Fitting a two-helix minibinder to a Pseudomonas HNH protein

The surface covered here belongs to a Pseudomonas protein with an HNH endonuclease signature motif. It runs from a patch of strands to a neighboring helix, mixing positively charged side chains with greasy ones. A 64-residue minibinder lies across it.

Target sequence: PWRRAMSGWIKCSCLNCSVEFEKMKADLTRSPNSFCSKSCSAQHRAKVNVDRFYERCEKTSSCWNWKGNLNSCGYGYLKIKGRVRRAHQASYEISRGPIPPGMVVMHSCDNPACVNPDHLSLGTHLDNMRDMRAKGRGASKLSAESARLIRASTSKTSDLAEMFGVSVRAIRNVRSGASWNPLPSPPTK

Starting binder sequence: SDDDRMRKEALRLQLRELRERARALSGNLRAAVAAGDRPLAREVMGLLVYVAMMYAKTQRELRQ

The two are predicted to dock like this:
């Protein structure tokens, strides 16, 4: 009984759910963070991580522009749990849950750096490619620009391959398009 | 540097995504051929060419 009285128990409030509980003073180190359970500790940590994610964007009245790293196409990325992830994909998962197999996250806006969940939706790979073509982005727009440059150029096929960052065979295949082994056999695992 | 390492990891992610896209589009092509939908089959073949070009470009960027 006297050992219990000398232990120095105090009342604490759970930082996550506000439930009062007792904790020994010896368990209070330099941290003010007290949790009534491991579940509440994990929930709080998850909220902090979400806040930290969105602190890395600039929220406007419409788009939420990623301030971290962007790839050459303007899509944001960051490292999460040791793996590089697309910023907009991570934003979708935070707000809407797991991305089903076979689906990709699409922007409804024309801003690849946007992570606003209201501007994100799911589609198949074909949906995404068709959407990009309809809006003048991606494959259709790139192919038209490439064809125009090739037709307007007096450059050799090898120079065009270097310019577009592809093989000489790829330039010839795009021009002919009729039938060859790389089509329809694209790179797979 | 850490930035260069991150850039290369992002390029490797892009290669994986392009492989996934190619796999999905190949399924769409098979379905279009089975259905006799020639306009769709031609469209998907064109998209597969584009994916192959982007894959090669991304591989070259990764080596830089």
């Amino acid at each position: 009984p006297w050992r219990r009285a000398m232990s120095g128990w105090i009342k604490c409030s759970c930082l996550n759910c506000s439930v009062e509980f007792e904790k020994m003073k010896a368990d209070l180190t330099r941290s003010p963070n007290s949790f009534c359970s491991k579940s509440c500790s994990a929930q709080h940590r998850a909220k902090v991580n979400v806040d930290r994610f969105y602190e890395r964007c600039e929220k406007t009245s419409s788009c939420w522009n990623w301030k971290g790293n962007l790839n050459s196409c303007g899509y944001g990325y960051l490292k999460i749990k040791g793996r590089v992830r697309r910023a907009h994909q991570a934003s979708y998962e935070i707000s809407r849950g797991p991305i089903p197999p076979g689906m990709v996250v699409m922007h409804s806006c024309d801003n690849p750096a946007c992570v606003n969940p209201d501007h994100l939706s799911l589609g198949t790979h074909l949906d995404n490619m068709r959407d990009m073509r309809a809006k003048g982005r991606g494959a259709s727009k790139l192919s038209a620009e490439s064809a125009r440059l090739i037709r307007a150029s007096t450059s050799k096929t090898s120079d065009l391959a270097e310019m577009f960052g592809v093989s000489v065979r790829a330039i010839r295949n795009v021009r002919s398009g009729a039938s060859w082994n790389p089509l329809p056999s694209p790179p797979t695992k | 540097s850490d930035d260069d390492r991150m850039r290369k990891e992002a390029l490797r992610l892009q290669l994986r995504e392009l492989r996934e896209r190619a796999r999905a589009l190949s399924g769409n092509l098979r379905a279009a051929v089975a259905a006799g939908d020639r306009p769709l089959a031609r469209e998907v073949m064109g998209l597969l060419v584009y994916v192959a070009m982007m894959y090669a470009k991304t591989q070259r960027e990764l080596r830089q």

At the start, the binder's first helix reaches from the target's Tyr77, Lys79 and Arg86 to its His125 and Leu126. The second helix meets the target's Met129, Arg130, Arg133 and Leu142.

All the structures are models, and all binding effects are predicted from them, not measured. Each variant changes the binder and is compared with the working design, the best one so far.

Is binding gained or reduced with A10Q and R19I? Prediction: gained. The binder's Ala10 touches only the target's Tyr77. Gln10 keeps that contact, and its longer, amide-tipped side chain hydrogen bonds to the target's Asn71 and Arg86. Position 19 makes no lasting contact before or after, so the glutamine is the likelier contributor. The binder also shifts, bringing its Val49, Val51 and Met53 against the target's Phe164, Met129 and Ser146, respectively. Both changes enter the working design.

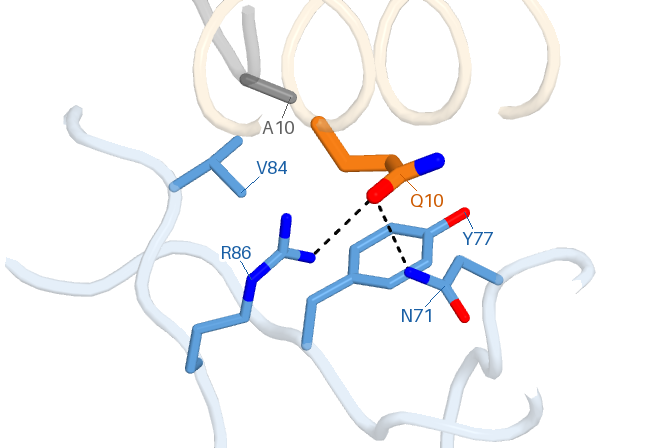
A10Q beside the target's Asn71, Tyr77, Val84 and Arg86, with the old side chain gray, the new one orange and target residues blue. Dashes in these pictures mark polar contacts in a single prediction; the discussion ignores those that don't recur across predictions.

Is the R21K, L25N variant worse at binding than the working design? Prediction: yes, far worse. The binder's Lys21 still meets the target's His125 and Met129 but lacks the arginine's contact with Met132. Where the binder's Leu25 rests against the target's Leu126, polar Asn25 only grazes it. Losing that greasy pairing may be costly, though the binder also moves and gives up contacts along its second helix.

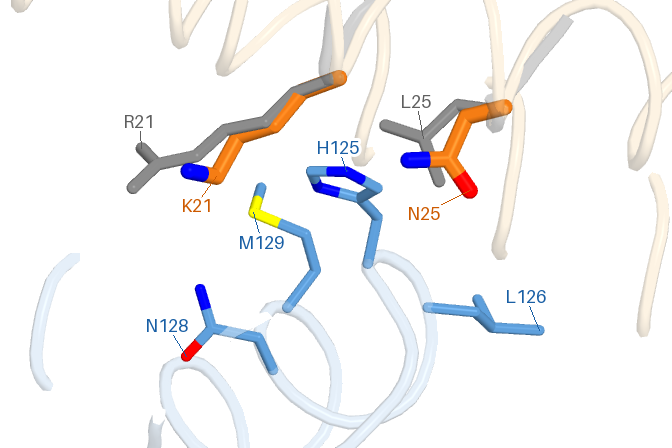
R21K and L25N near the target's His125, Leu126, Asn128 and Met129, with the old binder overlaid on the new pose.

Is binding enhanced by Q10L with E20D? Prediction: no, greatly diminished. The binder's Leu10 touches the target's Asn71, Tyr77 and Val84, but a hydrocarbon cannot replace the glutamine's hydrogen bonds to Asn71 and Arg86. The binder's position 20 only brushes the target's His125 with either acid, which suggests that position 10 matters more.

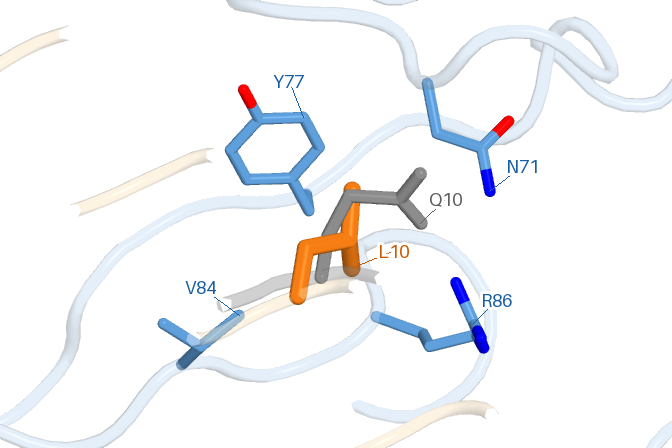
Q10L among the target's Asn71, Tyr77, Val84 and Arg86.

Is binding gained or reduced with Q10Y and M53T? Prediction: sharply reduced. The binder's Tyr10 preserves the hydrogen bonds to the target's Asn71 and Arg86, while its Leu13 loses touch with Arg86. On the second helix, Met53 reaches the target's Ser146 and Leu149, and short Thr53 holds on to neither. The bulky ring, the lost methionine or both could be responsible.

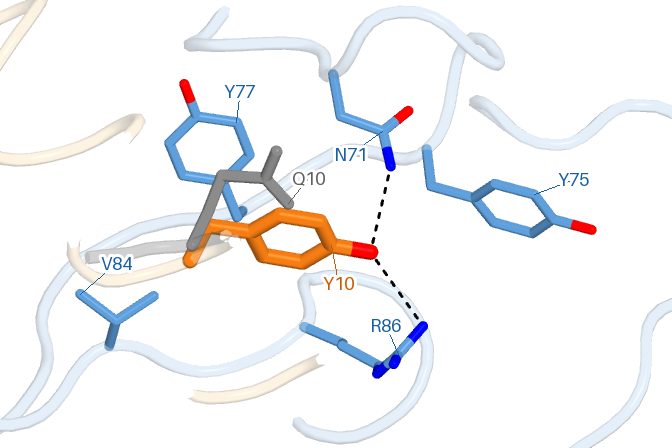
Q10Y with the target's Asn71, Tyr75, Tyr77, Val84 and Arg86.

Does the E43N, V51I variant bind worse than the working design? Prediction: yes, worse. The binder's Glu43 forms a salt bridge with the target's Arg130, whereas neutral Asn43 leaves it and touches Pro187. The binder's Ile51 meets the target's Met129 just as valine does, so the missing charge pair is the more plausible cause.

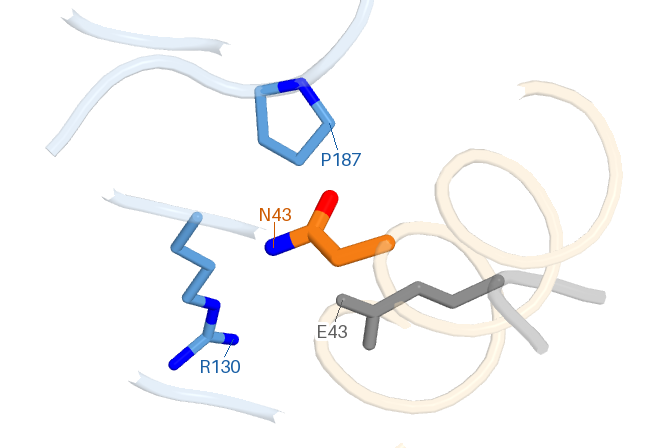
E43N with the target's Arg130 and Pro187.

Do E17T and V49F enhance binding? Prediction: no, they diminish it. Swapping the binder's Glu17 for threonine removes a salt bridge to the target's Arg86. That arginine also loses its hydrogen bond with the binder's Gln10 and ends up near the like charge of the binder's Arg21. Meanwhile, Phe49 gives up the valine's contacts with the target's Met163 and Phe164, perhaps because the ring is too large. Either change could explain the drop.

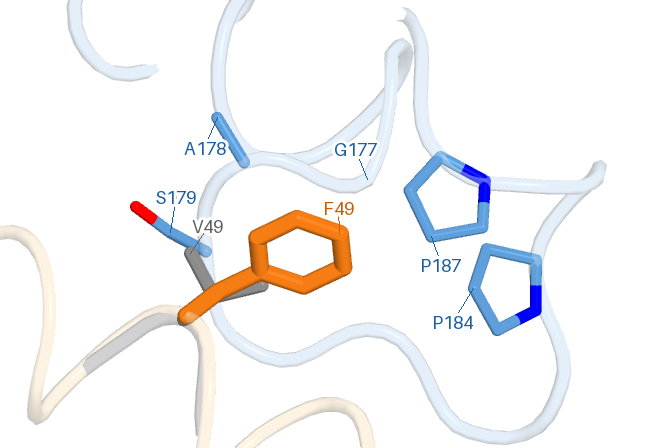
V49F with the target's Gly177, Ala178, Ser179, Pro184 and Pro187, the old binder overlaid on the new pose.

Is binding gained or reduced with R38E and L47F? Prediction: gained. The binder's Leu47 touches the target's Met129 and Arg133, and the broader Phe47 extends to Leu126 and Arg130 too. A flat ring suits both greasy residues and the long stems of arginines. As the pose adjusts, the binder's Arg21 hydrogen bonds to the target's Asn128, its Leu25 reaches Met129 and its Leu29 reaches Val166. Position 38 stays clear of the target, so the ring probably drives the gain. Both changes join the working design.

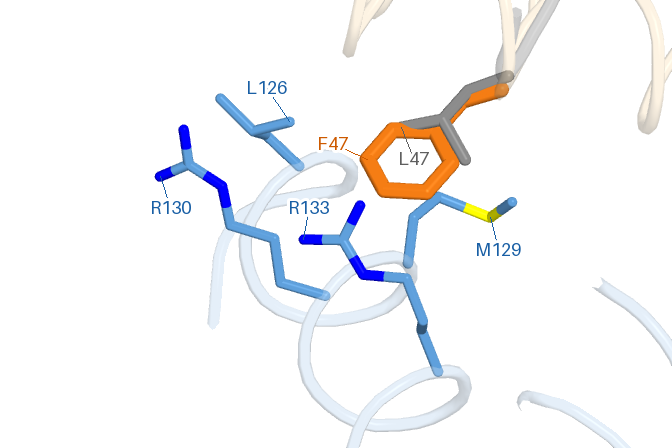
L47F against the target's Leu126, Met129, Arg130 and Arg133, with the old binder overlaid on the new pose.

Is the Q10N, F47L variant a worse binder than the working design? Prediction: yes, much worse. Back to leucine, the binder's position 47 retains only the target's Met129, and the hydrogen bond from its Arg21 to the target's Asn128 disappears. The binder's Asn10 still bonds to the target's Arg86 but no longer reaches Asn71. The result fits a need for reach at both positions, without separating them.

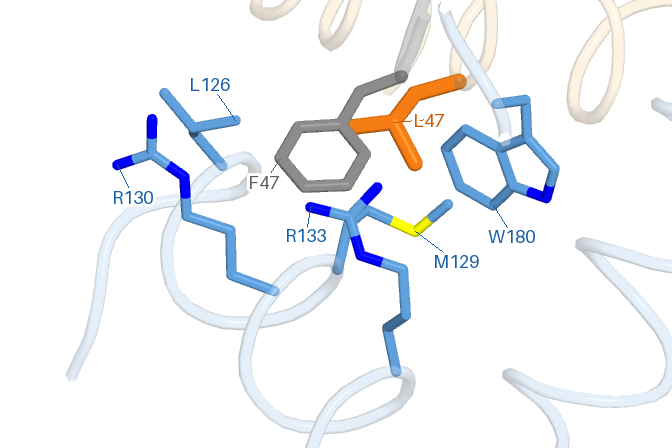
F47L with the target's Leu126, Met129, Arg130, Arg133 and Trp180.

Is binding enhanced by A56R with R63N? Prediction: no, essentially unaltered. Neither original residue holds the target. The binder's new Arg56 only skims the target's Leu149, and Asn63 stays free, so these sites appear peripheral. The working design stays as it is.

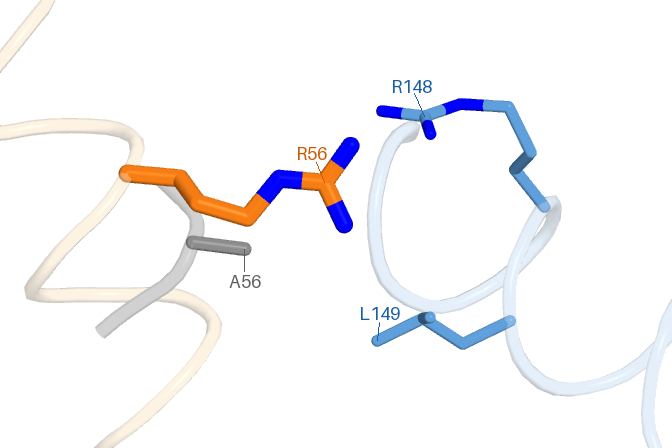
A56R near the target's Arg148 and Leu149.

Is binding gained or reduced with E17F and R21N? Prediction: neither; it is about the same. The binder's Phe17 trades the salt bridge to the target's Arg86 for ring contacts with Arg86, Val104 and His125. Its Asn21 hydrogen bonds to the target's His125, giving up the arginine's hold on Asn128 and Met129. Gains and losses may cancel in the shifted pose, and neither change is kept.

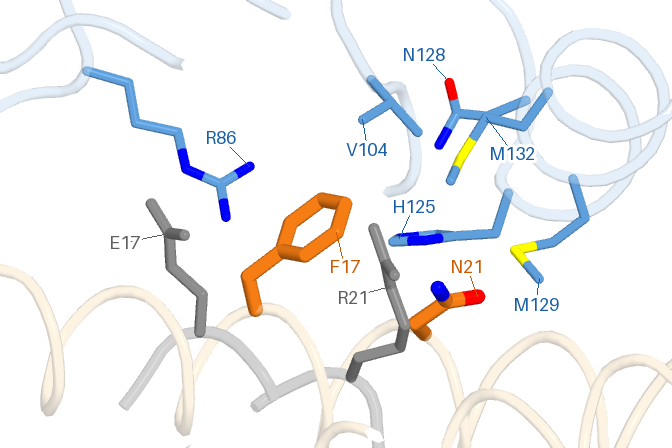
E17F and R21N with the target's Arg86, Val104, His125, Asn128, Met129 and Met132.

Does the E38L, E61Y variant bind worse than the working design? Prediction: no, it is equivalent. The binder's position 38 remains out of contact, and its position 61 grazes the target's Ser72 either way. The binder shifts and sheds some greasy contacts at no apparent cost. Tolerance of leucine here suggests that Glu38's charge contributes little.

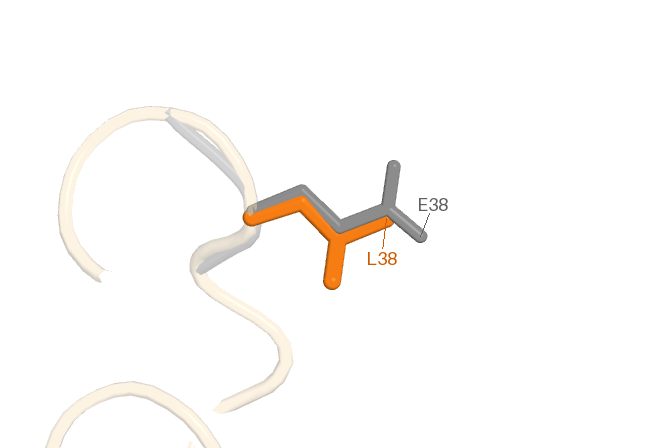
E38L, with the old binder overlaid on the new pose and no target residue close enough to draw.

Do L40M and E43Q enhance binding? Prediction: no, they diminish it greatly. In the working design, the binder's Glu43 forms salt bridges with the target's Arg130 and Arg133. Glutamine is similar in size but uncharged, and it hardly meets either. The binder's Met40 settles against the target's Arg130 more fully than leucine does, without making up the loss. As with E43N, the evidence points to the negative charge.

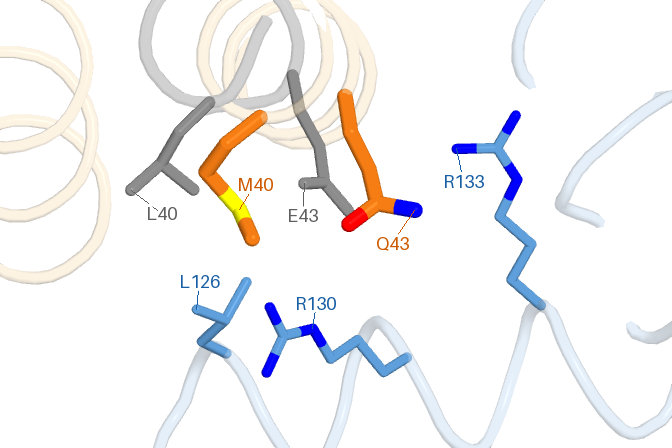
E43Q and L40M beside the target's Leu126, Arg130 and Arg133.

Is binding gained or reduced with L40V and R42H? Prediction: neither, to any clear degree. Like leucine, the binder's Val40 only brushes the target's Arg130. The binder's Arg42 lies along the target's Gly177 and Ala178 and hydrogen bonds to the Gly177 backbone, while His42 merely skirts that loop. This hydrogen bond seems dispensable.

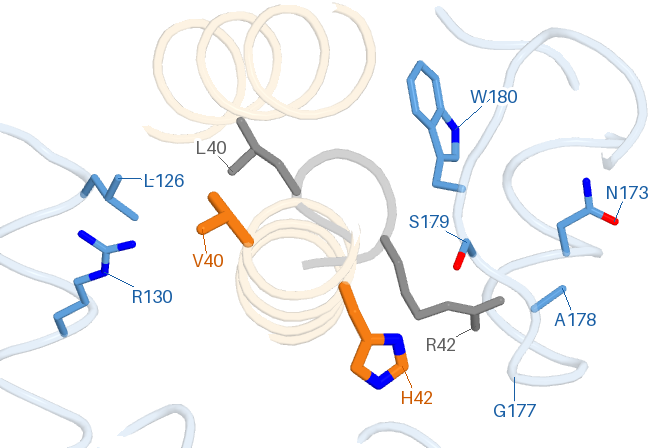
R42H and L40V with the target's Leu126, Arg130, Asn173 and the stretch from Gly177 to Trp180.

Is the L29F, L48F variant worse at binding than the working design? Prediction: no, it is comparable. The binder's Phe29 leaves the leucine's partner, the target's Val166, and just grazes Leu183. Its Phe48 meets the target's Phe164 as leucine does. The extra bulk brings no evident benefit.

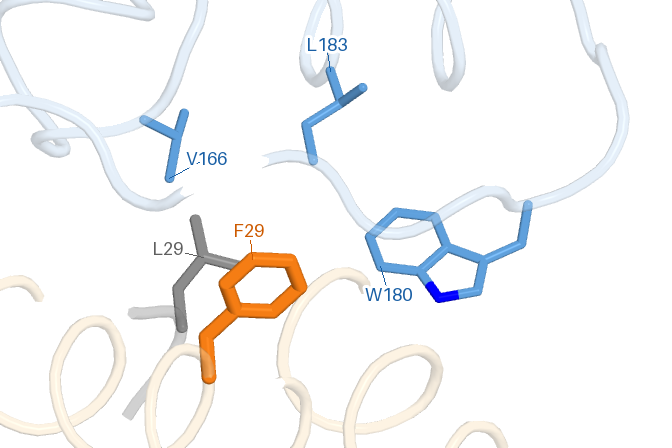
L29F with the target's Val166, Trp180 and Leu183.

Is binding enhanced by Q14E with V49L? Prediction: no, essentially unaltered. The binder's Gln14 hovers near the target's Asn71 and Arg86, and Glu14 turns that into a hydrogen bond and a salt bridge. Its Leu49, however, exchanges the valine's contacts with the target's Ile150 and Phe164 for Trp180 as the pose shifts. One change may offset the other, and neither is adopted.

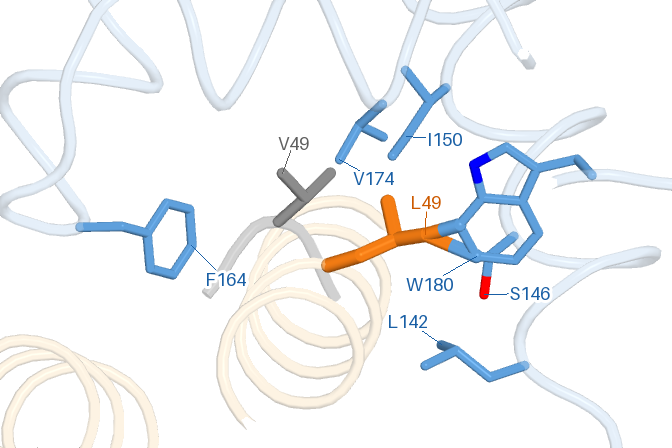
V49L among the target's Leu142, Ser146, Ile150, Phe164, Val174 and Trp180.

Is binding gained or reduced with E20Q and L40H? Prediction: neither; it holds about level. The binder's position 20 stays at the fringe of the target's His125. Its His40 improves on the leucine's glancing contact, resting against the target's Leu126 and hydrogen bonding to Arg130. The contacts do not explain why this yields no gain.

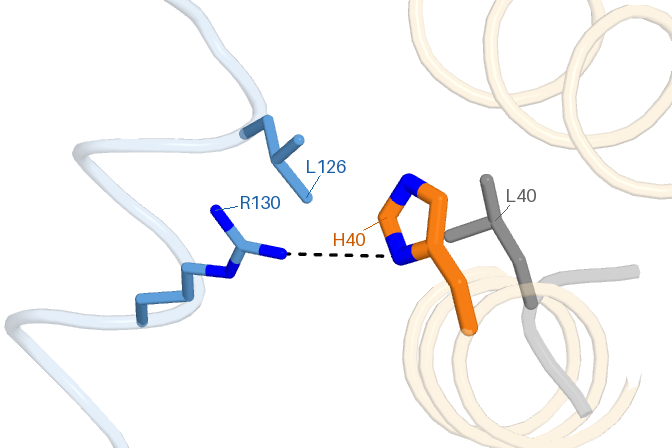
L40H beside the target's Leu126 and Arg130.

The best design overall carries A10Q, R19I, R38E and L47F. It is predicted to bind far better than the starting design, and its interface is modelled with confidence.

Final binder sequence: SDDDRMRKEQLRLQLRELIERARALSGNLRAAVAAGDEPLAREVMGFLVYVAMMYAKTQRELRQ

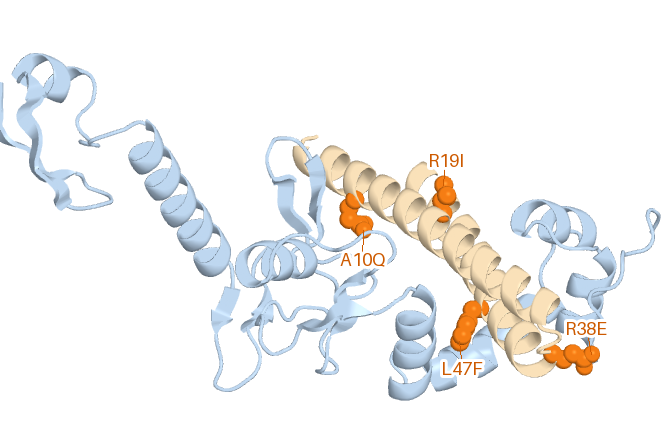
The final complex, with the target pale blue, the binder pale orange and side chains that differ from the start as orange spheres.

What does this target want? Because the changes come in pairs, each lesson is an inference. The predictions favor an acid at binder position 43, facing the target's Arg130 and Arg133, and an aromatic ring at 47, spread over those arginines, Leu126 and Met129. At binder position 10 they favor glutamine, which reaches the target's Asn71, Tyr77 and Arg86.

Around these anchors, the models support greasy binder side chains: Leu25 against the target's Leu126, a modest aliphatic residue at 49 near Ile150 and Phe164, and Met53 against Leu149. The binder's Glu17 and Arg21 make polar links to the target's Arg86 and Asn128, though phenylalanine and asparagine together serve about as well. Binder positions 38, 40, 42, 56, 61 and 63 look forgiving.

The predictions argue against neutralizing the binder's Glu43, shrinking Phe47, replacing Gln10 with leucine, tyrosine or asparagine, putting small polar residues at 25 or 53, and placing a bulky ring at 49.